# Tuning a minibinder against UPF0102 protein FJZ97_07270

The target is FJZ97_07270, a UPF0102 family protein from Chloroflexota.

Target sequence: MSPPSLGAWGEARAREHLLAQGYTLLASNWRCREGELDLVAEIEGTLVFVEVKTRRSTAYGRPEEAISARKARHLVQAALSYLEASQVADRDWRVDVIAITAARGPRLVQLEHFVDALHGERA

Starting binder, 65 residues: SPLDDAMNAALDLMIAEMAAVRRAIHRSRSGREQRALRRYVNEGQREMAKIYIELLKRRRELEAQ

Here is the predicted structure of the unmutated complex.
């Protein structure tokens, strides 16, 4: 079996994190006309749509960027499509970001879980 | 299309409004205030979902013609 891409590897790390924190995983790589959802999870009755960002630890420059307005629209459109398809439109929901930094191998260096990440601006 | 443009514009506005309320939650030092703002966000998101899902259904109907 071929080794996963860095993105797929990072997504596996995010799934492990969510399970360890008590989330239930509902879907991976869910696609619709408007966009794509990396992970769909649930905790305490709330649906959580998770965007996973993976980078290498040797990358330098800027810290992890907030979700752009354009990306936020696509994520919300995909989330709403998921709510319709799953017939759960009355559920509370949110979008989280999980940012993963990987060293060679790959090896997990850091995982940051940003809850409710659609606030639109840098601090 | 004009329908798609209207749908996108409406969604952008609702996302921006909810983002502003989320920032207020983050800045709040009162648990009572945070809970009230969280309820507002949850209620607004449920209303947005209802409206947008109806618009999605209408778009699909038009595309099937």
């Amino acid at each position: 079996m071929s080794p996963p891409s860095l993105g797929a590897w990072g997504e596996a790390r995010a799934r492990e994190h969510l399970l360890a924190q008590g989330y239930t995983l509902l879907a991976s790589n869910w696609r619709c006309r408007e966009g794509e959802l990396d992970l769909v999870a649930e905790i305490e009755g709330t649906l959580v749509f998770v965007e996973v960002k993976t980078r290498r630890s040797t990358a330098y420059g800027r810290p992890e960027e907030a979700i752009s307005a354009r990306k936020a629209r696509h994520l919300v459109q995909a989330a709403l499509s998921y709510l319709e398809a799953s017939q759960v439109a009355d559920r509370d929901w949110r979008v989280d970001v999980i940012a993963i930094t990987a060293a060679r191998g790959p090896r997990l260096v850091q995982l940051e879980h940003f809850v409710d990440a659609l606030h639109g601006e840098r601090a | 299309s004009p329908l798609d443009d209207a749908m996108n514009a409406a969604l952008d506005l609702m996302i921006a409004e909810m983002a502003a309320v989320r920032r207020a939650i983050h800045r709040s030092r009162s648990g009572r205030e945070q809970r009230a703002l969280r309820r507002y966000v949850n209620e607004g998101q449920r209303e947005m979902a209802k409206i947008y899902i109806e618009l999605l259904k209408r778009r699909r109907e038009l595309e099937a013609q």

The target's site includes a helical face (R73, V76, Q77, L80, L83, E84), a strand carrying W93 and V95, and loops bearing R33, E34, A89 to D92, and V115 to G120. The binder lays two helices against it.

All structures and binding outcomes here are computed predictions, not measurements. Each step changes the template, meaning the best design so far.

## Step 1: Y52→T and K57→H

Problem: Do Y52→T and K57→H leave binding unchanged?

Solution: No, predicted binding goes down. On binder helix 2, Y52 covers target Q77 and L80, whereas threonine reaches only L80. H57 gains packing and a hydrogen bond with target E84. Losing the aromatic ring may outweigh that gain, but neither change is tested alone. The template stays.

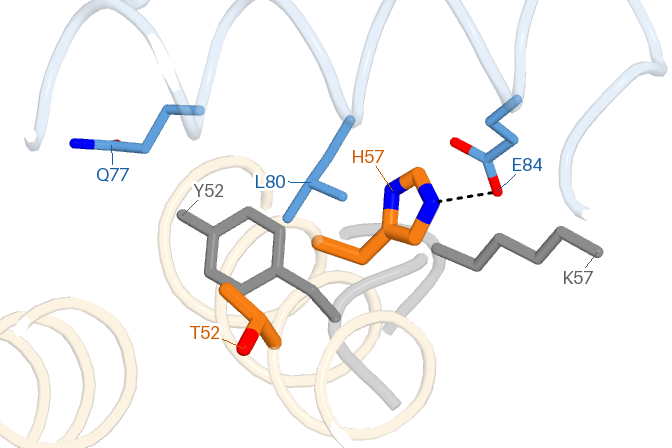
Y52→T and K57→H beside target Q77, L80 and E84, with old side chains gray, new ones orange and target residues blue. Throughout, dashed lines are the polar contacts of just the one model drawn; the text goes by what most predictions agree on, which may be fewer bonds.

## Step 2: R59→K

Problem: Does the R59→K variant bind better or worse than the template?

Solution: Neither; it is predicted to be about the same and is not kept. R59, on binder helix 2, forms a salt bridge with target E34 but sits near the positive R33. Lysine engages neither, so the lost attraction and lost repulsion may cancel.

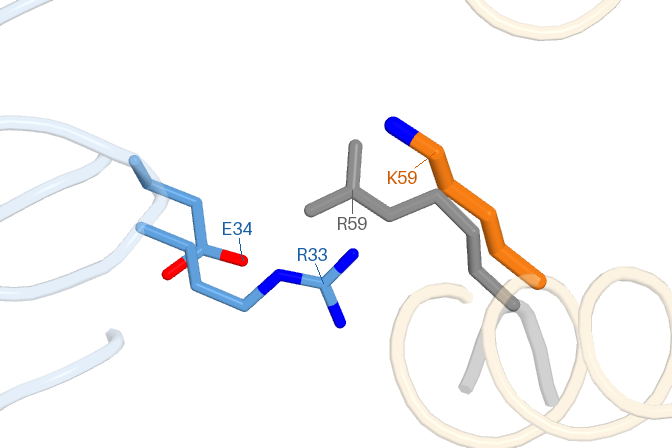
R59→K with target R33 and E34.

## Step 3: K50→R and R59→Q

Problem: What do K50→R and R59→Q mean for target engagement?

Solution: Engagement is expected to hold steady, and the template stays. Position 50 on binder helix 2 makes no lasting contact with either side chain. Q59 gives up the salt bridge to target E34 and only grazes R33, again suggesting that this bridge is dispensable.

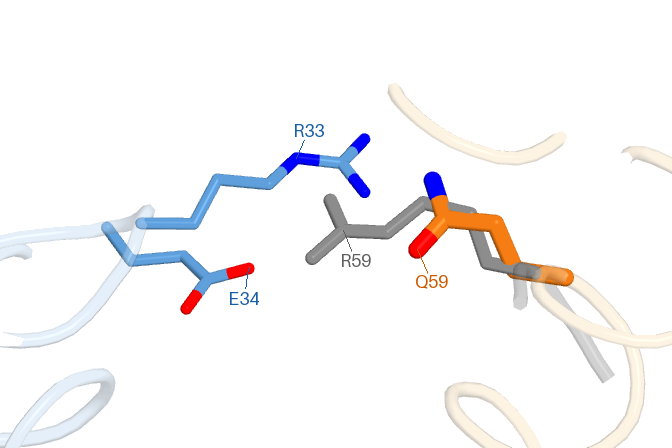
R59→Q with target R33 and E34.

## Step 4: A19→G and M48→T

Problem: Does the variant with A19→G and M48→T improve binding?

Solution: No; modelled binding is neither better nor worse, and the pair is dropped. On binder helix 1, glycine loosens the contact with target H119, while on helix 2, threonine loses methionine's reach to W93. Binder M14 and M18 settle against target W93 and L118 respectively, perhaps compensating.

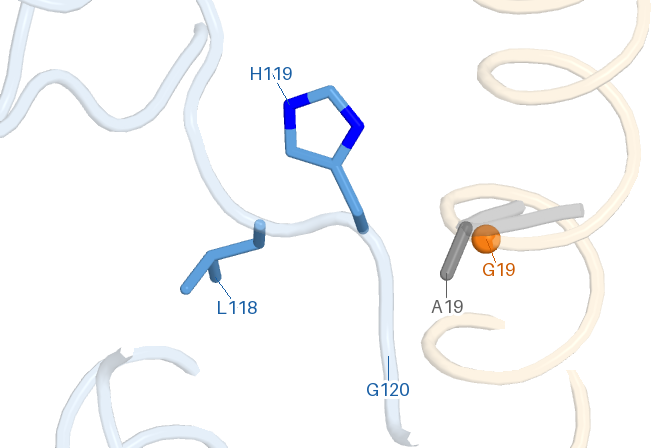
A19→G with target L118, H119 and G120.

## Step 5: I25→R

Problem: Should you expect I25→R to boost binding?

Solution: Yes, a boost is predicted. I25, on binder helix 1, has no stable partner on the target. Arginine forms salt bridges with target D116 and E121 and a hydrogen bond to the H119 backbone, although binder R22 loses its bridge to D116 and R23 its bond to H119. A long, positive side chain appears to suit this acidic stretch. R25 joins the template.

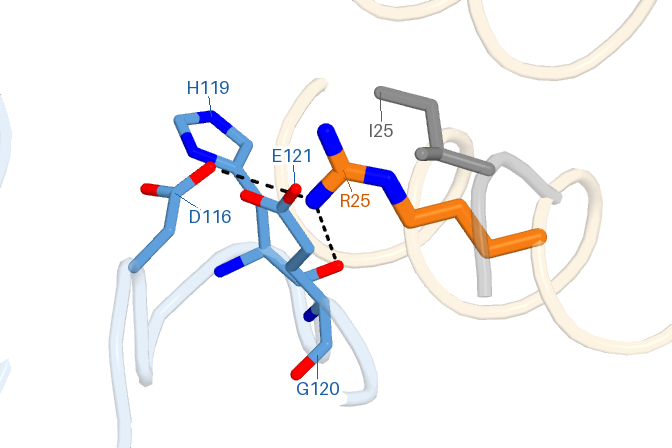
I25→R with target D116, H119, G120 and E121.

## Step 6: D12→S and K50→R

Problem: What is the predicted effect of D12→S and K50→R on binding?

Solution: Neutral. On binder helix 1, serine replaces the salt bridge to target R73 with a hydrogen bond, which may be enough. On helix 2, R50 loses only lysine's faint contact with target A89 and D90. Neither change is kept.

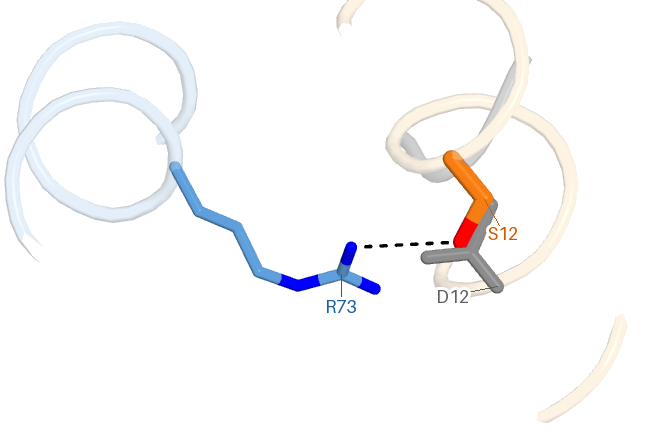
D12→S with target R73.

## Step 7: E17→R and Q45→N

Problem: Do E17→R and Q45→N leave binding unchanged?

Solution: No, predicted binding goes up, and both enter the template. The contacts do not explain why. Position 17 on binder helix 1 has no steady partner before or after. On helix 2, the shorter N45 gives up a hydrogen bond to the target W93 backbone and packing against W93 and H119. Added positive charge might favor the target's acidic loops, but neither change can be credited alone.

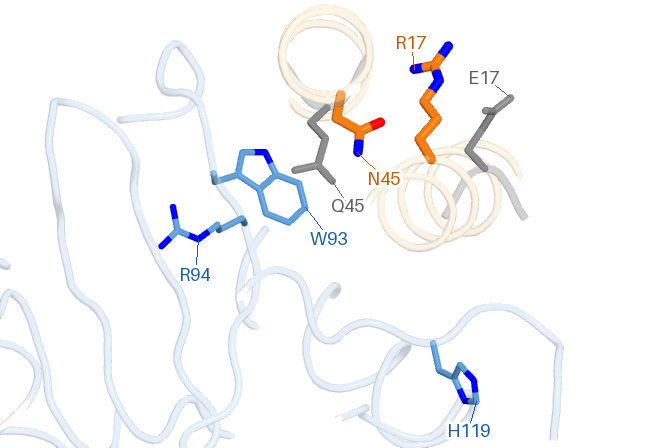
Q45→N and E17→R with target W93, R94 and H119.

## Step 8: M14→H

Problem: Would the M14→H variant bind better or worse than the template?

Solution: Far worse; predicted binding drops sharply, and the template stays. M14, on binder helix 1, rests against target L80 and W93. The variant cannot be placed reliably, so its contacts are unknown. A rigid, polar ring plausibly suits this hydrophobic patch less well than flexible methionine.

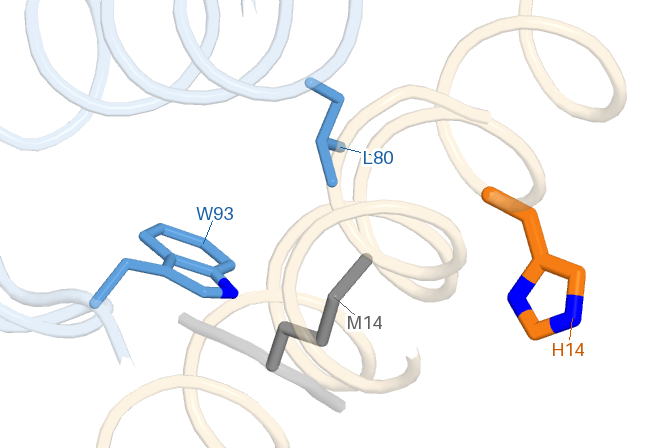
M14→H with target L80 and W93, the variant laid onto the template's pose.

## Step 9: I15→V and R25→Q

Problem: What consequence do I15→V and R25→Q have for target engagement?

Solution: Much weaker engagement is predicted, so both helix 1 changes are discarded. Binder I15 lies against target R73 and V76, and the smaller valine keeps only R73. R25, which in this template rests on target V115, becomes a glutamine with no lasting contact. Binder R22 also loses a salt bridge to target E65. Lost bulk, lost charge or both could be responsible.

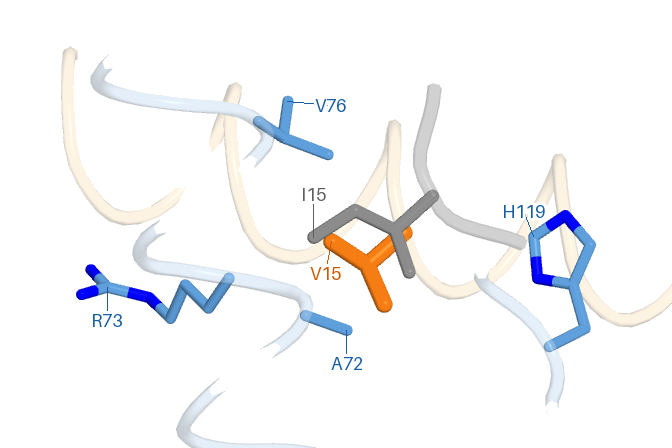
I15→V with target A72, R73, V76 and H119.

## Step 10: R23→E and R59→Q

Problem: Do R23→E and R59→Q represent an improvement in binding?

Solution: No; computed binding is about the same, and the template stays. Here position 23 on binder helix 1 holds no steady contact with either charge, and R59 on helix 2 only brushes target E34 before glutamine loses that touch. There seems little to disturb.

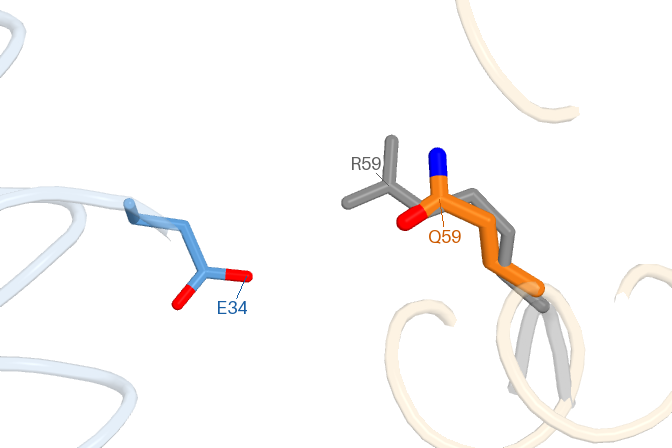
R59→Q with target E34.

## Step 11: I53→T and R60→K

Problem: Should you expect I53→T and R60→K to boost binding?

Solution: No, expect no difference. On binder helix 2, threonine, branched like isoleucine, preserves packing against target L83 and E84 and adds A89. Lysine maintains the salt bridge to E84. Similar shape and charge apparently do the same jobs, and the template is retained.

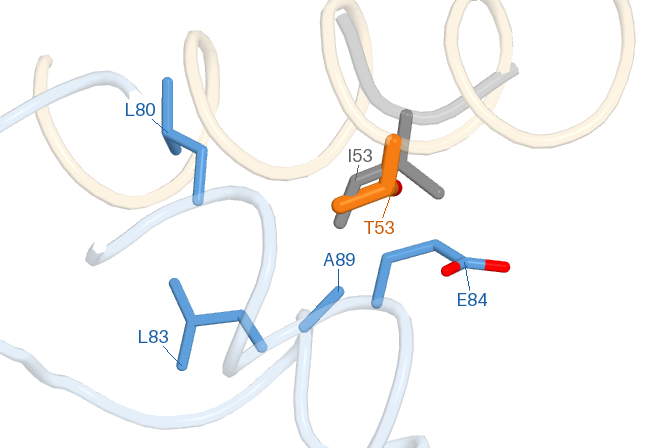
I53→T with target L80, L83, E84 and A89.

## Step 12: H26→R

Problem: What is the modelled effect of H26→R on binding?

Solution: Neutral. H26, on binder helix 1, just skims target E65, and arginine finds no stable partner despite its complementary charge. Merely being near an acidic residue seems insufficient. The template keeps H26.

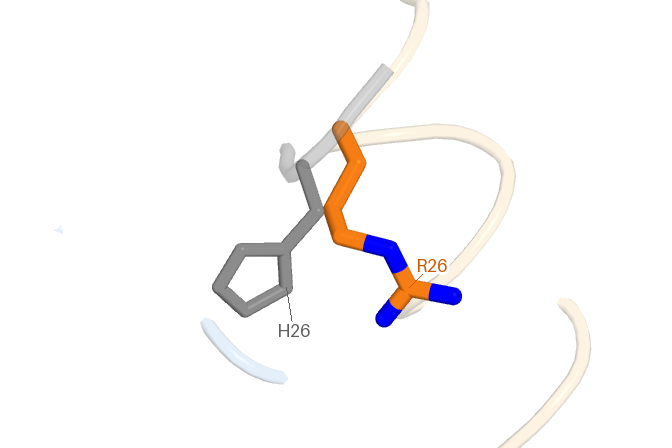
H26→R, with the old binder laid onto the new pose and no target residue close enough to draw.

## Step 13: A49→W

Problem: Does A49→W leave binding unchanged?

Solution: No, predicted binding falls steeply, so A49 stays. On binder helix 2, alanine lightly meets target L80, L83 and W93. Tryptophan presses against L80 and W93, but binder M14 loses W93, V21 loses D116, and R22 loses its bridge to E65. The bulky ring probably crowds helix 1 out of position, gaining local contact at the expense of the wider fit.

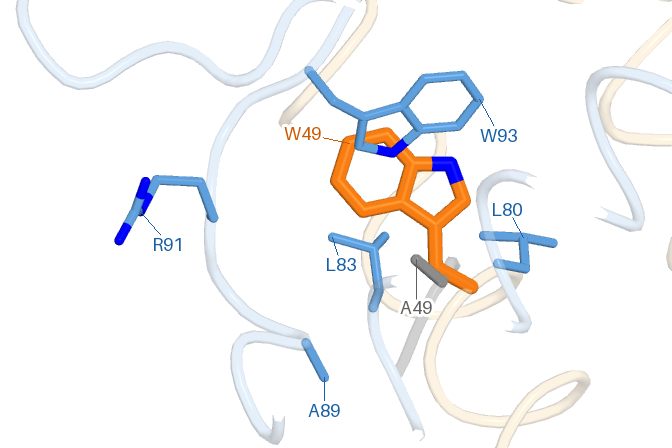
A49→W with target L80, L83, A89, R91 and W93.

## Step 14: I15→L and R25→I

Problem: Does the variant with I15→L and R25→I bind better or worse than the template?

Solution: Far worse in the prediction, and it is set aside. On binder helix 1, leucine retains contact with target R73 and V76, but I25 loses arginine's contact with V115. Binder V21 and R22 again part from target D116 and E65. Since step 5 favors arginine over isoleucine in isolation, reversing it likely contributes, though leucine's different branching may also matter.

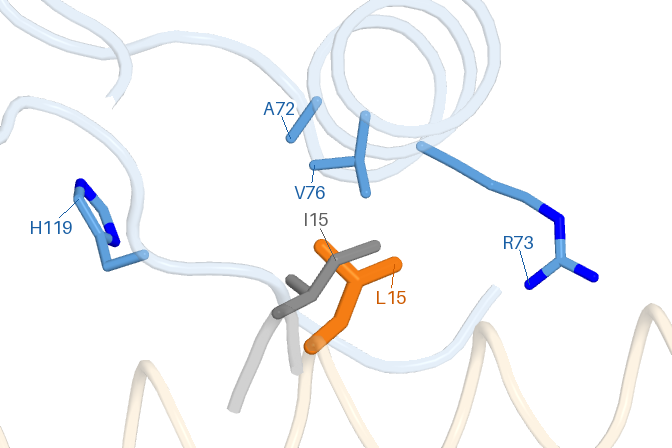
I15→L with target A72, R73, V76 and H119.

## Step 15: R46→E and K57→R

Problem: What happens to target engagement with R46→E and K57→R?

Solution: It is predicted to be much weaker, and the template stays. On binder helix 2, R46 lies along target D90 and R91 and forms a salt bridge with D92, while K57 rests against E84. The variant has no dependable placement. Repulsion between glutamate and the acidic loop is a likelier cause than the charge-preserving K57→R, but the two are not separated.

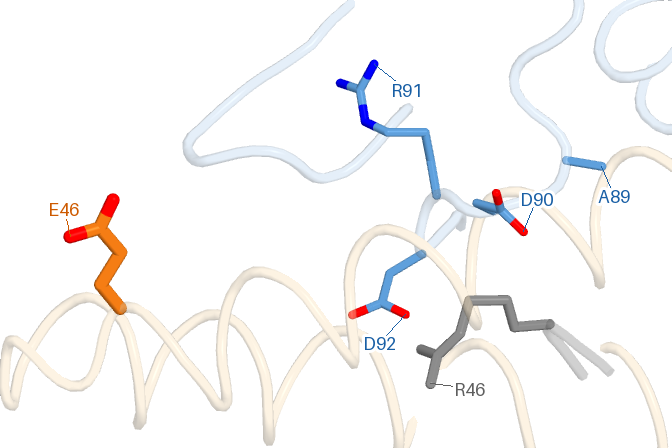
R46→E with target A89, D90, R91 and D92, the variant laid onto the template's pose.

## Step 16: A19→G and G44→R

Problem: Do A19→G and G44→R represent an improvement in binding?

Solution: Yes, a predicted improvement, and both are kept. Their own contacts do not explain it: binder position 19 grazes target L118 to G120 either way, and position 44 on helix 2 has no steady partner. Elsewhere, binder L11, I15 and M18 gain packing against target R73, G120 and V95 respectively, while K50 loses a bridge to D90. Helix 1 may sit more snugly, but A19→G also belongs to step 4's neutral pair, so credit remains unassigned.

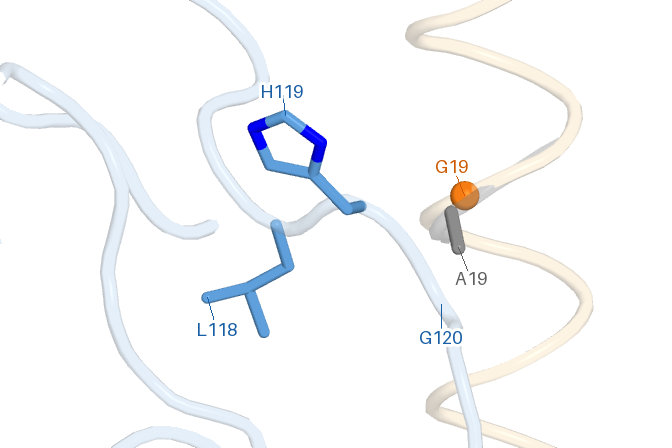
A19→G with target L118, H119 and G120.

## The final design

The best design comes from step 16 and carries E17→R, A19→G, I25→R, G44→R and Q45→N. It is predicted to bind far better than the start, with a confidently modelled interface.

Final sequence: SPLDDAMNAALDLMIARMGAVRRARHRSRSGREQRALRRYVNERNREMAKIYIELLKRRRELEAQ

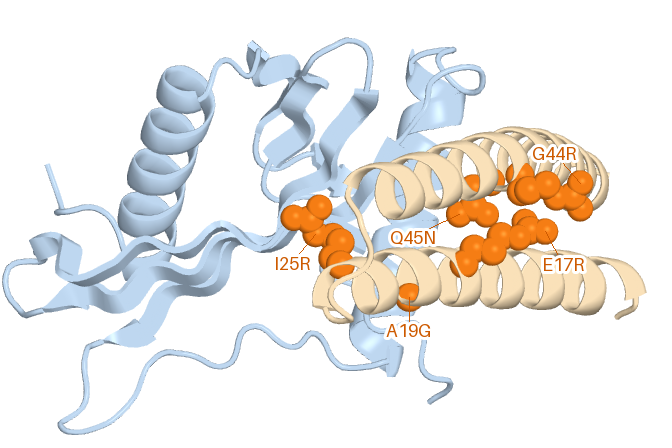
The final complex, with the target pale blue, the binder pale orange and side chains that differ from the start as orange spheres.

## What this target wants from a binder

The predictions favor a hydrophobic stripe on binder helix 1: L11 and I15 against target R73 and V76, M14 against L80 and W93, and M18 against W93, V95 and L118. On helix 2, they favor a small residue at 49 and possibly an aromatic at 52.

Around this core, they favor positive side chains facing the target's acidic residues: binder R22, R25 and R38 near D116, R46 at D92, and arginine or lysine at 60 beside E84. Only R25 has a gain shown in isolation. Binder positions 12, 23, 26, 50, 53 and 59 appear tolerant of the changes tried.

The predictions argue most clearly against histidine at 14 and tryptophan at 49. With less certainty, because those changes come in pairs, they also discourage an acid at 46 and replacing I15, Y52 or K57.